# Editing a nanobody against a topoisomerase I zinc-finger domain

The starting design is a 120-residue nanobody that meets its target with all three CDR loops and a little of its framework. That target is the C-terminal zinc-finger domain of DNA topoisomerase I from Vibrionaceae, and the site consists mostly of loops.

Target sequence: MFIGCESYPECHYIAHMDEEQPQKQIACPACSKGNLVERKSRYGKVFHACDSYPKCDFALNTEPVEGECQECGFKLLTKKKSGLVCADRKCQAVQK

Starting nanobody: QVQLQESGGGLVQAGGSLRLSCAASGSTSRYHSWGWYRQAPGKQRELVAAILRTGRTKYANSVKGRFTISRDNAANTVYLQMNSLKPEDTAVYYCNVDRYNPDGEPYDYWGQGTQVTVSS

This is the structural model for those sequences.
């Protein structure tokens, strides 16, 4: 049975599990209770978002990389032109 | 929707201190990074301090050792303690919290700002 929420920002239920992937999922670095899942925007752009939306709205529109930021300890990195960086937008420390 | 309210600004003599507050109202999340930014007349807005989801803090070089950011997650409030103030710290100070829209794009919420004026 699926219990769902169609409205933002406050939702009491999660309607659907997105699970066609038996592979390891990346735990959401913001809430630690959900996992990042691949989604498409209304404009066809691929991004990754926490499956506990709307309770957790963390998202990343660059490639997620498992790892812990050496600067702040945030548990997600991402690839950018400058190299591997912290996925927290207010950190973005380059990893060494 | 989140609304942010800055307070605590004012006029202070050089060398003095001020404590800024930023309270969030409406629907909130405790799992967001917060920042304080400032903008002086004719200048670009710059990040002054951030407190990250992990609790780690970051500071602009110009304020390191003088400013301290902190937060009270239960009160959904962040603070900026500003010590040893200098005339070049004069600016409108804004707080900001990182959010994302349903299409996964950054959607920042900003406060209206609070003026800090440091006289020499």

Residues are numbered sequentially along each chain, not by an antibody scheme. Every structure and outcome here is a computed prediction, untested by experiment.

The binder's CDR2 lies against target C72, F74 and C91, while CDR3 runs from target R89 past D57, F58 and A59 to R42. CDR1 touches target C31 and D88. Target K90 sits among binder S33, Y37, A50, L52, N96 and D98. Each mutant is made from, and compared with, the best design so far, called the template.

## D98L

Binder D98, in CDR3, forms salt bridges with target R89 and K90, though it also lies near the like charge of target D88. With leucine here, the modelled interface deteriorates sharply, and no reliable pose emerges. Leucine is similar in size but cannot pair with a positive charge, which probably leaves the target's basic side chains poorly compensated.

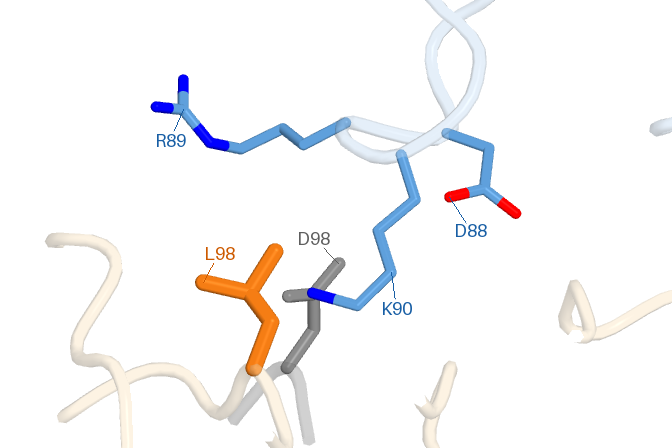
Binder D98L beside target D88, R89 and K90, with the old side chain gray, the new one orange and target residues blue. The close-ups each come from a single predicted structure, whose polar contacts are dashed; a bond that most other predictions lack is treated as absent in the text.

## S33D

In CDR1, binder S33 hydrogen-bonds to target D88 and rests against K90. The aspartate mutant ranks far worse and cannot be placed with confidence. A lysine is within reach, but replacing a hydroxyl with a carboxylate right beside target D88 likely brings too much repulsion.

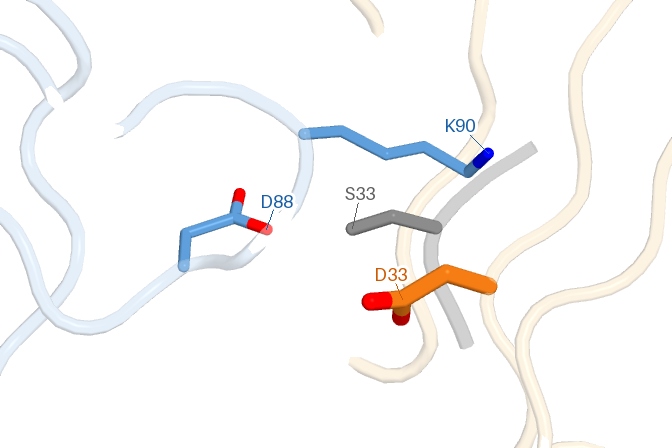
Binder S33D with target D88 and K90.

## D98N

Asparagine keeps the shape of binder D98 while removing the charge that pairs with target R89 and K90. This mutant scores below the template. N98 still touches R89 and hydrogen-bonds to K90, but the salt bridges are gone, as are the hydrogen bonds from binder R99 and Y100 to R89. Together with leucine, this suggests that polarity helps here but cannot fully replace a negative charge.

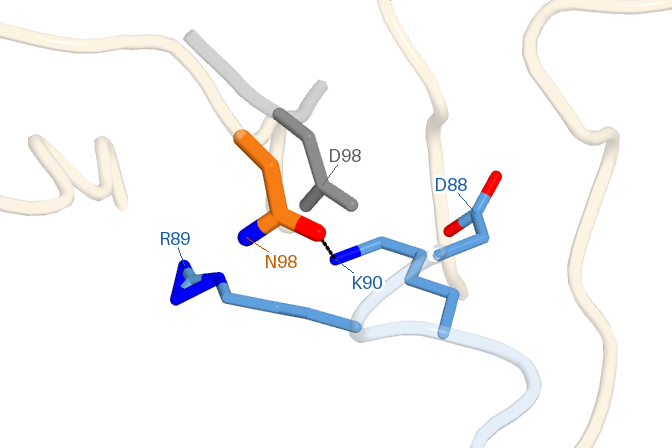
Binder D98N with target D88, R89 and K90.

## R56I

Binder R56, in CDR2, lies against target C72 and hydrogen-bonds to the backbone of E71. Isoleucine leaves the ranking essentially unchanged, so the template stays. I56 keeps the C72 contact without the hydrogen bond, and a few contacts elsewhere drop out. The arginine's charged tip appears dispensable.

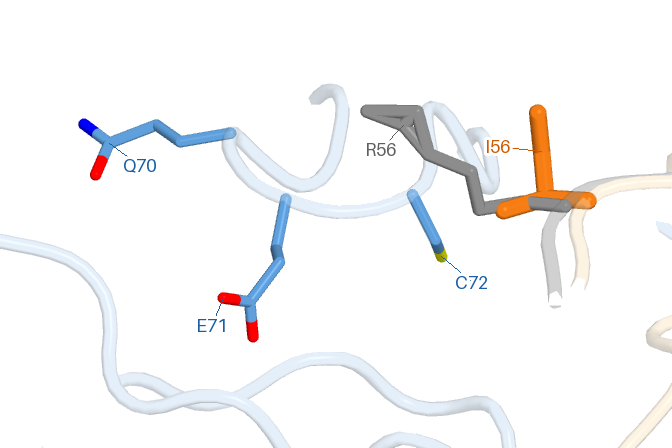
Binder R56I with target Q70, E71 and C72.

## A50E

The methyl group of binder A50, in CDR2, sits against target K90. Glutamate makes the modelled interface deteriorate badly, leaving no dependable pose. Although an acid beside a lysine sounds attractive, this spot is probably too cramped for a longer, charged side chain.

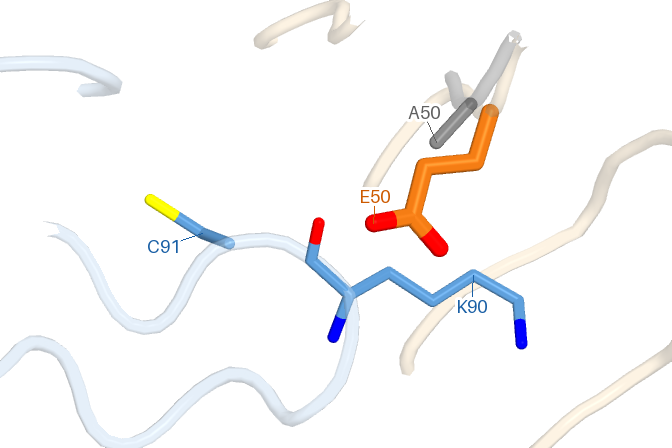
Binder A50E overlaid on the template's pose, with target K90 and C91.

## D98E

This edit lengthens binder D98 by one methylene, keeping the charge it presents to target R89 and K90 and to nearby D88. The modelled interface improves, and the mutant becomes the template. E98 retains the salt bridge to R89, gives up K90 and no longer sits close to D88. Binder S33 switches its hydrogen bond from D88 to K90. The extra reach plausibly preserves a favorable charge pair while easing the repulsion.

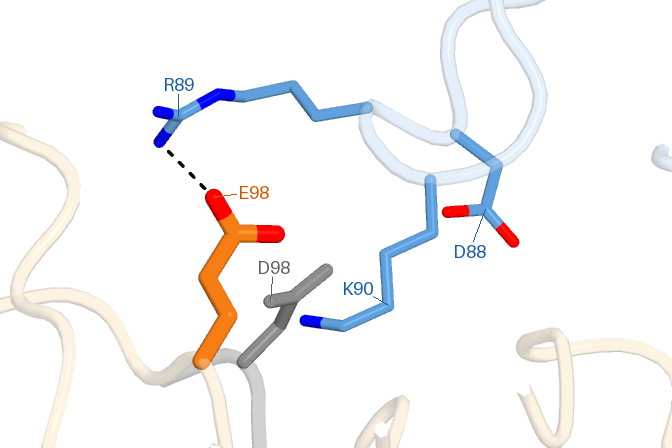
Binder D98E with target D88, R89 and K90.

## R53I

In the new template, binder R53 of CDR2 lies across target F58, F74 and D88, and its backbone hydrogen-bonds to D88. Isoleucine ranks better and is carried forward alongside E98. I53 keeps those contacts and adds target A30, while binder S33 returns its hydrogen bond to D88. A compact, branched hydrocarbon likely suits this largely nonpolar patch better than a long, charged chain.

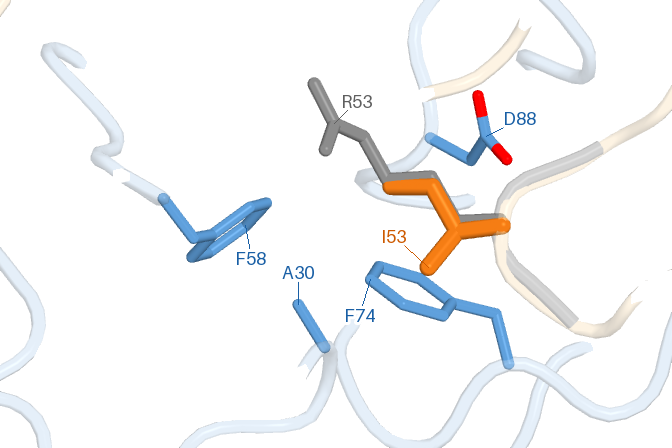
Binder R53I with target A30, F58, F74 and D88.

## Y31M

The ring of binder Y31, in CDR1, now rests on target A30, C31 and C56. With methionine, the design scores below the template. M31 finds no lasting contact with the target, suggesting that a broad, rigid ring covers this cysteine-rich surface in a way a flexible chain does not.

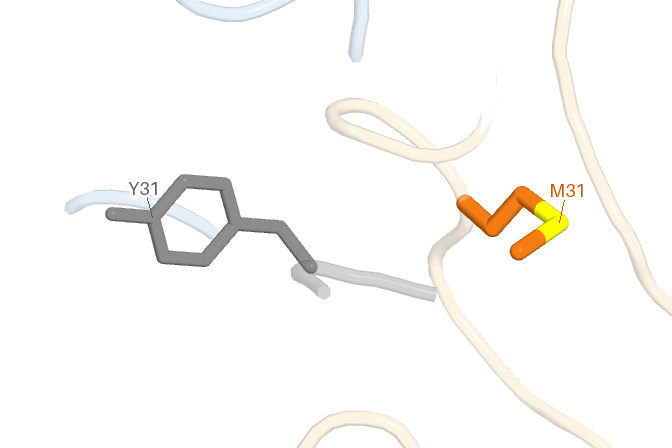
Binder Y31M with the template overlaid on the mutant's pose, and no target residue near enough to draw.

## G35F

Binder G35, at the end of CDR1, only grazes target K90. The phenylalanine mutant ranks much worse, with no trustworthy pose. Glycine's lack of a side chain may be what leaves room for the lysine, and a ring would crowd that space.

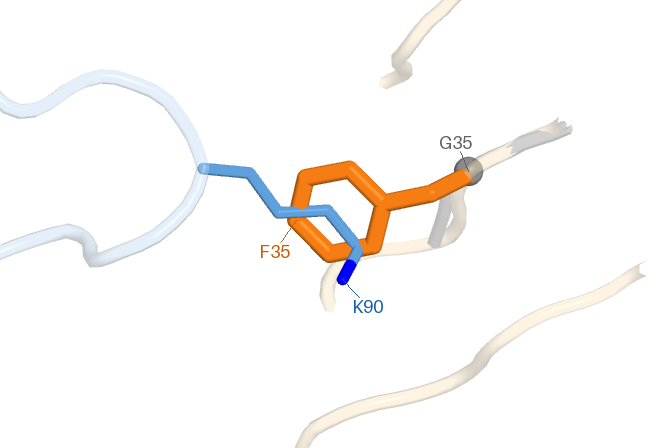
Binder G35F overlaid on the template's pose, with target K90.

## P102A

Binder P102, in CDR3, makes only glancing contact with target F47. Alanine scores level with the template and is not kept. A102 brushes F47 just as lightly, with some reshuffling of contacts elsewhere, so the loop does not seem to depend on proline's rigidity.

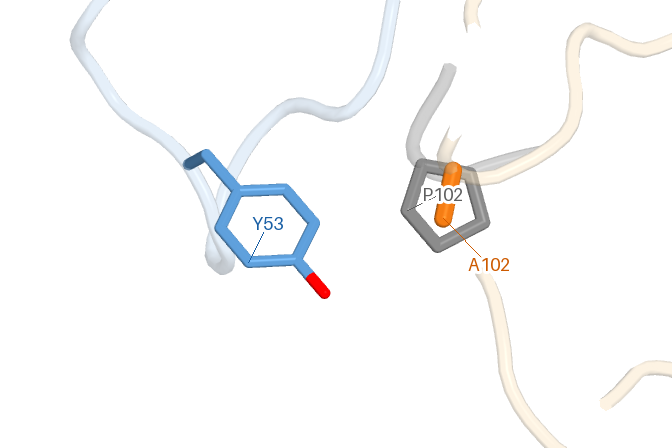
Binder P102A with target Y53.

## L52Y

From CDR2, binder L52 touches target C72, D88, K90 and C91. Tyrosine makes no appreciable difference to the ranking, and leucine stays. Y52 meets the same residues. Binder Y100 picks up contacts while binder T54 and K58 lose some, so gains and losses may cancel.

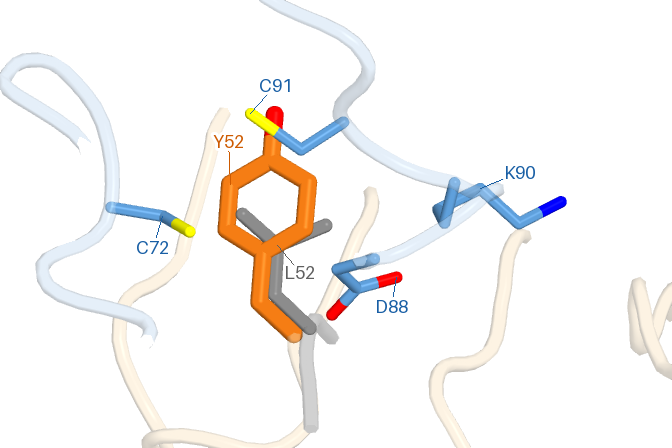
Binder L52Y with target C72, D88, K90 and C91.

## Y100H

Binder Y100, in CDR3, lies on target F58 and A59. The histidine mutant ranks about the same, leaving the template as it is. H100 keeps A59 and trades F58 for target F47. Apparently the tyrosine offers little that a smaller ring cannot match.

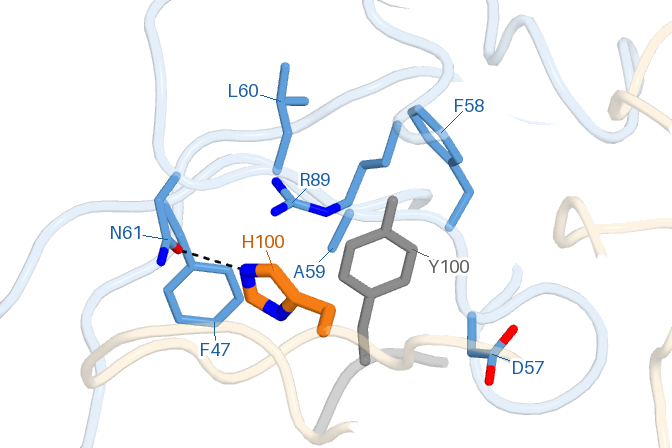
Binder Y100H with target F47, D57 through N61, and R89.

## I53Y

Binder I53 sits against target A30, F58, F74 and D88. When tyrosine takes its place, the modelled interface deteriorates. The ring meets the same partners and the backbone hydrogen bond to D88 survives, though binder S33 no longer rests on target K90. The contacts explain little, but with arginine also behind isoleucine, a compact nonpolar shape may simply fit best.

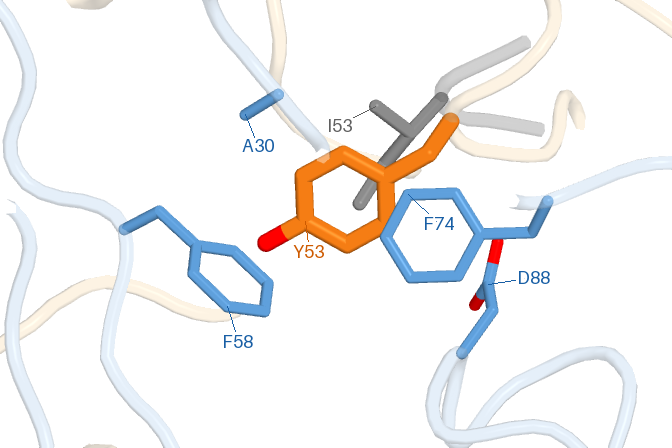
Binder I53Y with target A30, F58, F74 and D88.

## L52F

Phenylalanine puts a ring with no hydroxyl where binder L52 meets target C72, D88, K90 and C91. The result is effectively a tie, and the template is retained. F52 keeps all these partners, while binder A50, T54 and K58 each give up some contact. This position seems to accept large hydrophobic residues without rewarding aromaticity.

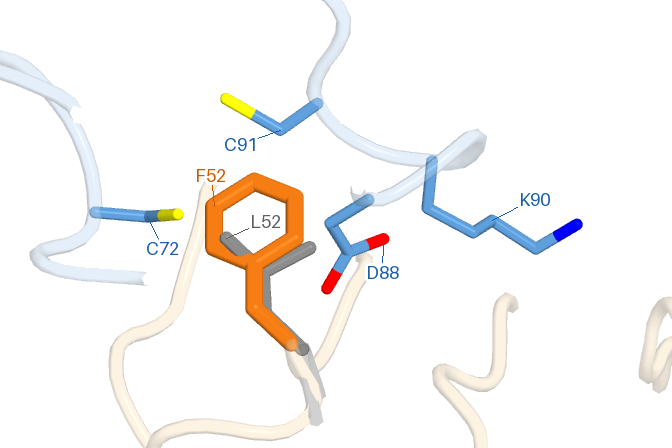
Binder L52F with target C72, D88, K90 and C91.

## G35N

Asparagine adds a modest, polar side chain at binder G35, which is just within reach of target K90. The mutant scores far below the template, and its placement is uncertain. An amide could in principle hydrogen-bond to lysine, so the result points to a shortage of room, or a need for glycine's backbone freedom.

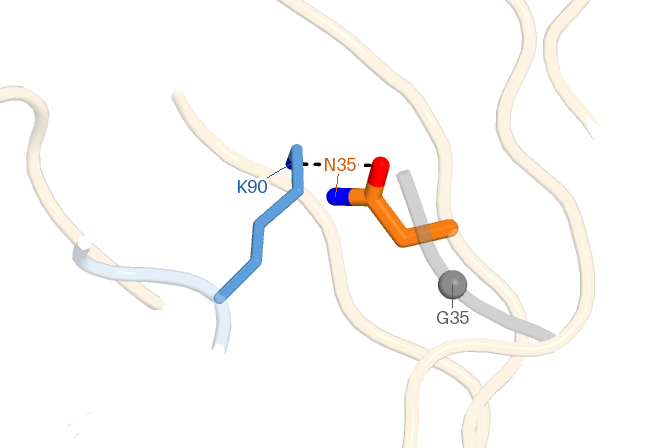
Binder G35N with target K90.

## G35Q

Glutamine offers a longer, more flexible amide where binder G35 skims target K90. It also ranks far worse. Q35 hardly touches the lysine, while binder A50 loses its contact with K90 and binder K58 its hydrogen bond to target C91. With aromatic and polar replacements faring so poorly, the likely problem is added bulk itself.

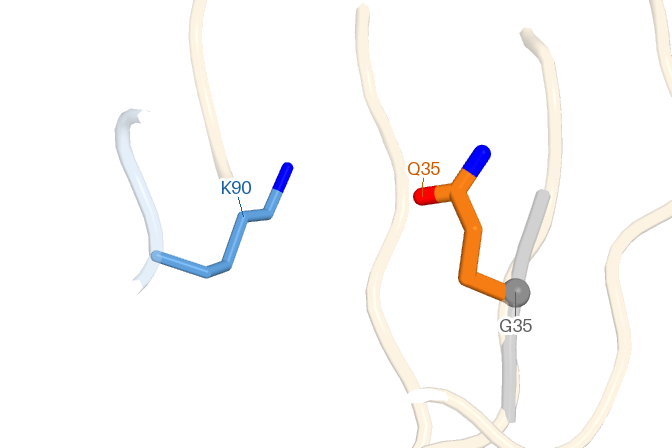
Binder G35Q with the template overlaid on the mutant's pose, beside target K90.

## Y100V

Valine replaces the ring that binder Y100 lays on target F58 and A59 with a short, branched side chain. This mutant scores above the template and takes over, keeping I53 and E98. V100 leaves F58 and settles along target A59, L60 and N61. Some contacts elsewhere fade, but binder S27 gains a hydrogen bond to target D57, binder S33 gains one to the K90 backbone, and binder P102 reaches target Y53. Valine may let the loop seat more snugly than either tyrosine or histidine allows.

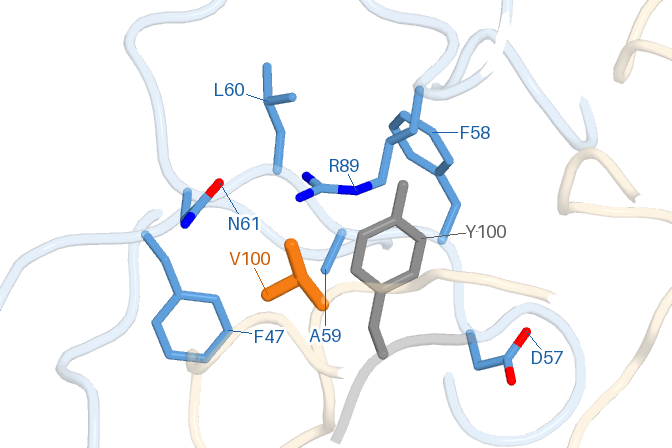
Binder Y100V with target F47, D57 through N61, and R89.

## H32S

In this template, binder H32 of CDR1 rests against target D57 and hydrogen-bonds to it. Serine ranks worse. S32 has no consistent target contact, binder S27 also loses its bond to D57, and the contacts around target K90 rearrange. Serine can donate a hydrogen bond, but is probably too short to do so here.

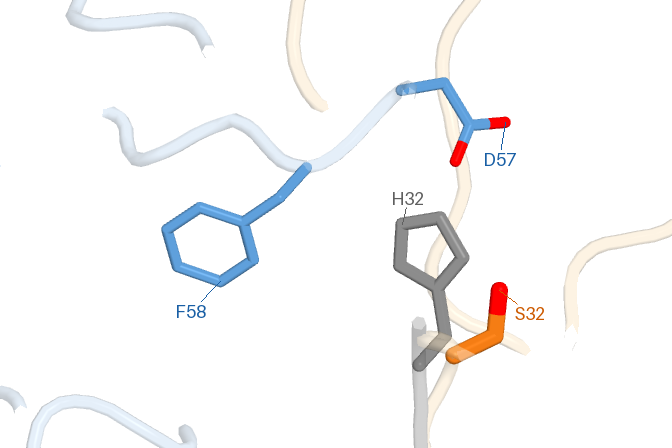
Binder H32S with target D57 and F58.

## K58D

Binder K58, in CDR2, hydrogen-bonds to the backbone of target K90. Reversing its charge makes the modelled interface deteriorate severely, with no credible pose. Aspartate is short and cannot donate to a backbone carbonyl. Since this lysine's hydrogen bonds come and go in other mutants without much penalty, the new negative charge may also be to blame.

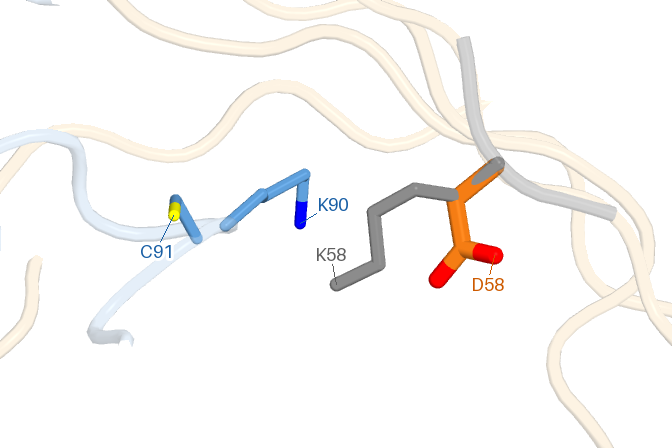
Binder K58D overlaid on the template's pose, with target K90 and C91.

## The final design

The best design is R53I+D98E+Y100V. It ranks far better than the starting nanobody, and its interface is predicted with confidence.

Final sequence: QVQLQESGGGLVQAGGSLRLSCAASGSTSRYHSWGWYRQAPGKQRELVAAILITGRTKYANSVKGRFTISRDNAANTVYLQMNSLKPEDTAVYYCNVERVNPDGEPYDYWGQGTQVTVSS

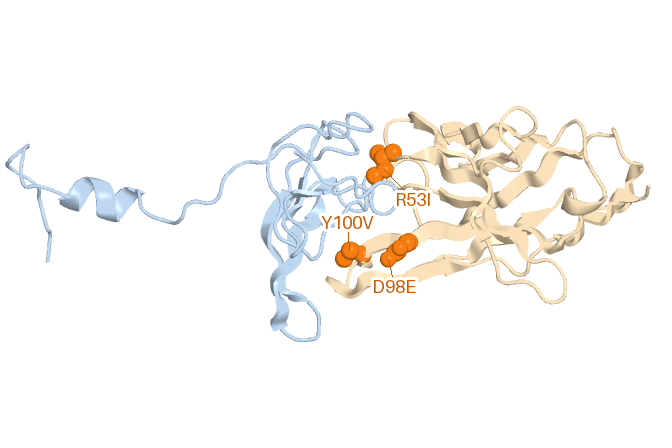
The final complex, with the target pale blue, the binder pale orange and the side chains that differ from the start as orange spheres.

## What this target wants

The predictions favor a binder built around target D88, R89 and K90. Binder position 98 needs an acid to pair with R89, preferably glutamate. Around K90, they favor keeping binder G35 and A50 small and S33 uncharged, with binder Y37 and N96 supplying hydrogen bonds and K58 reaching the target's backbone.

On either side, compact, branched hydrophobic residues do best: isoleucine at binder 53 against target A30, F58 and F74, and valine at binder 100 along target A59 to N61. In CDR1, the predictions favor retaining the ring of Y31 over target C31 and C56, and H32 as a partner for target D57. Binder positions 52, 56 and 102 tolerate the replacements tried.

The things to avoid are a side chain at binder 35, a neutral residue at 98, arginine or tyrosine at 53, and acids at 33, 50 or 58. Being near target K90 is not enough to make a negative charge useful: in these models it also needs room, and distance from target D88.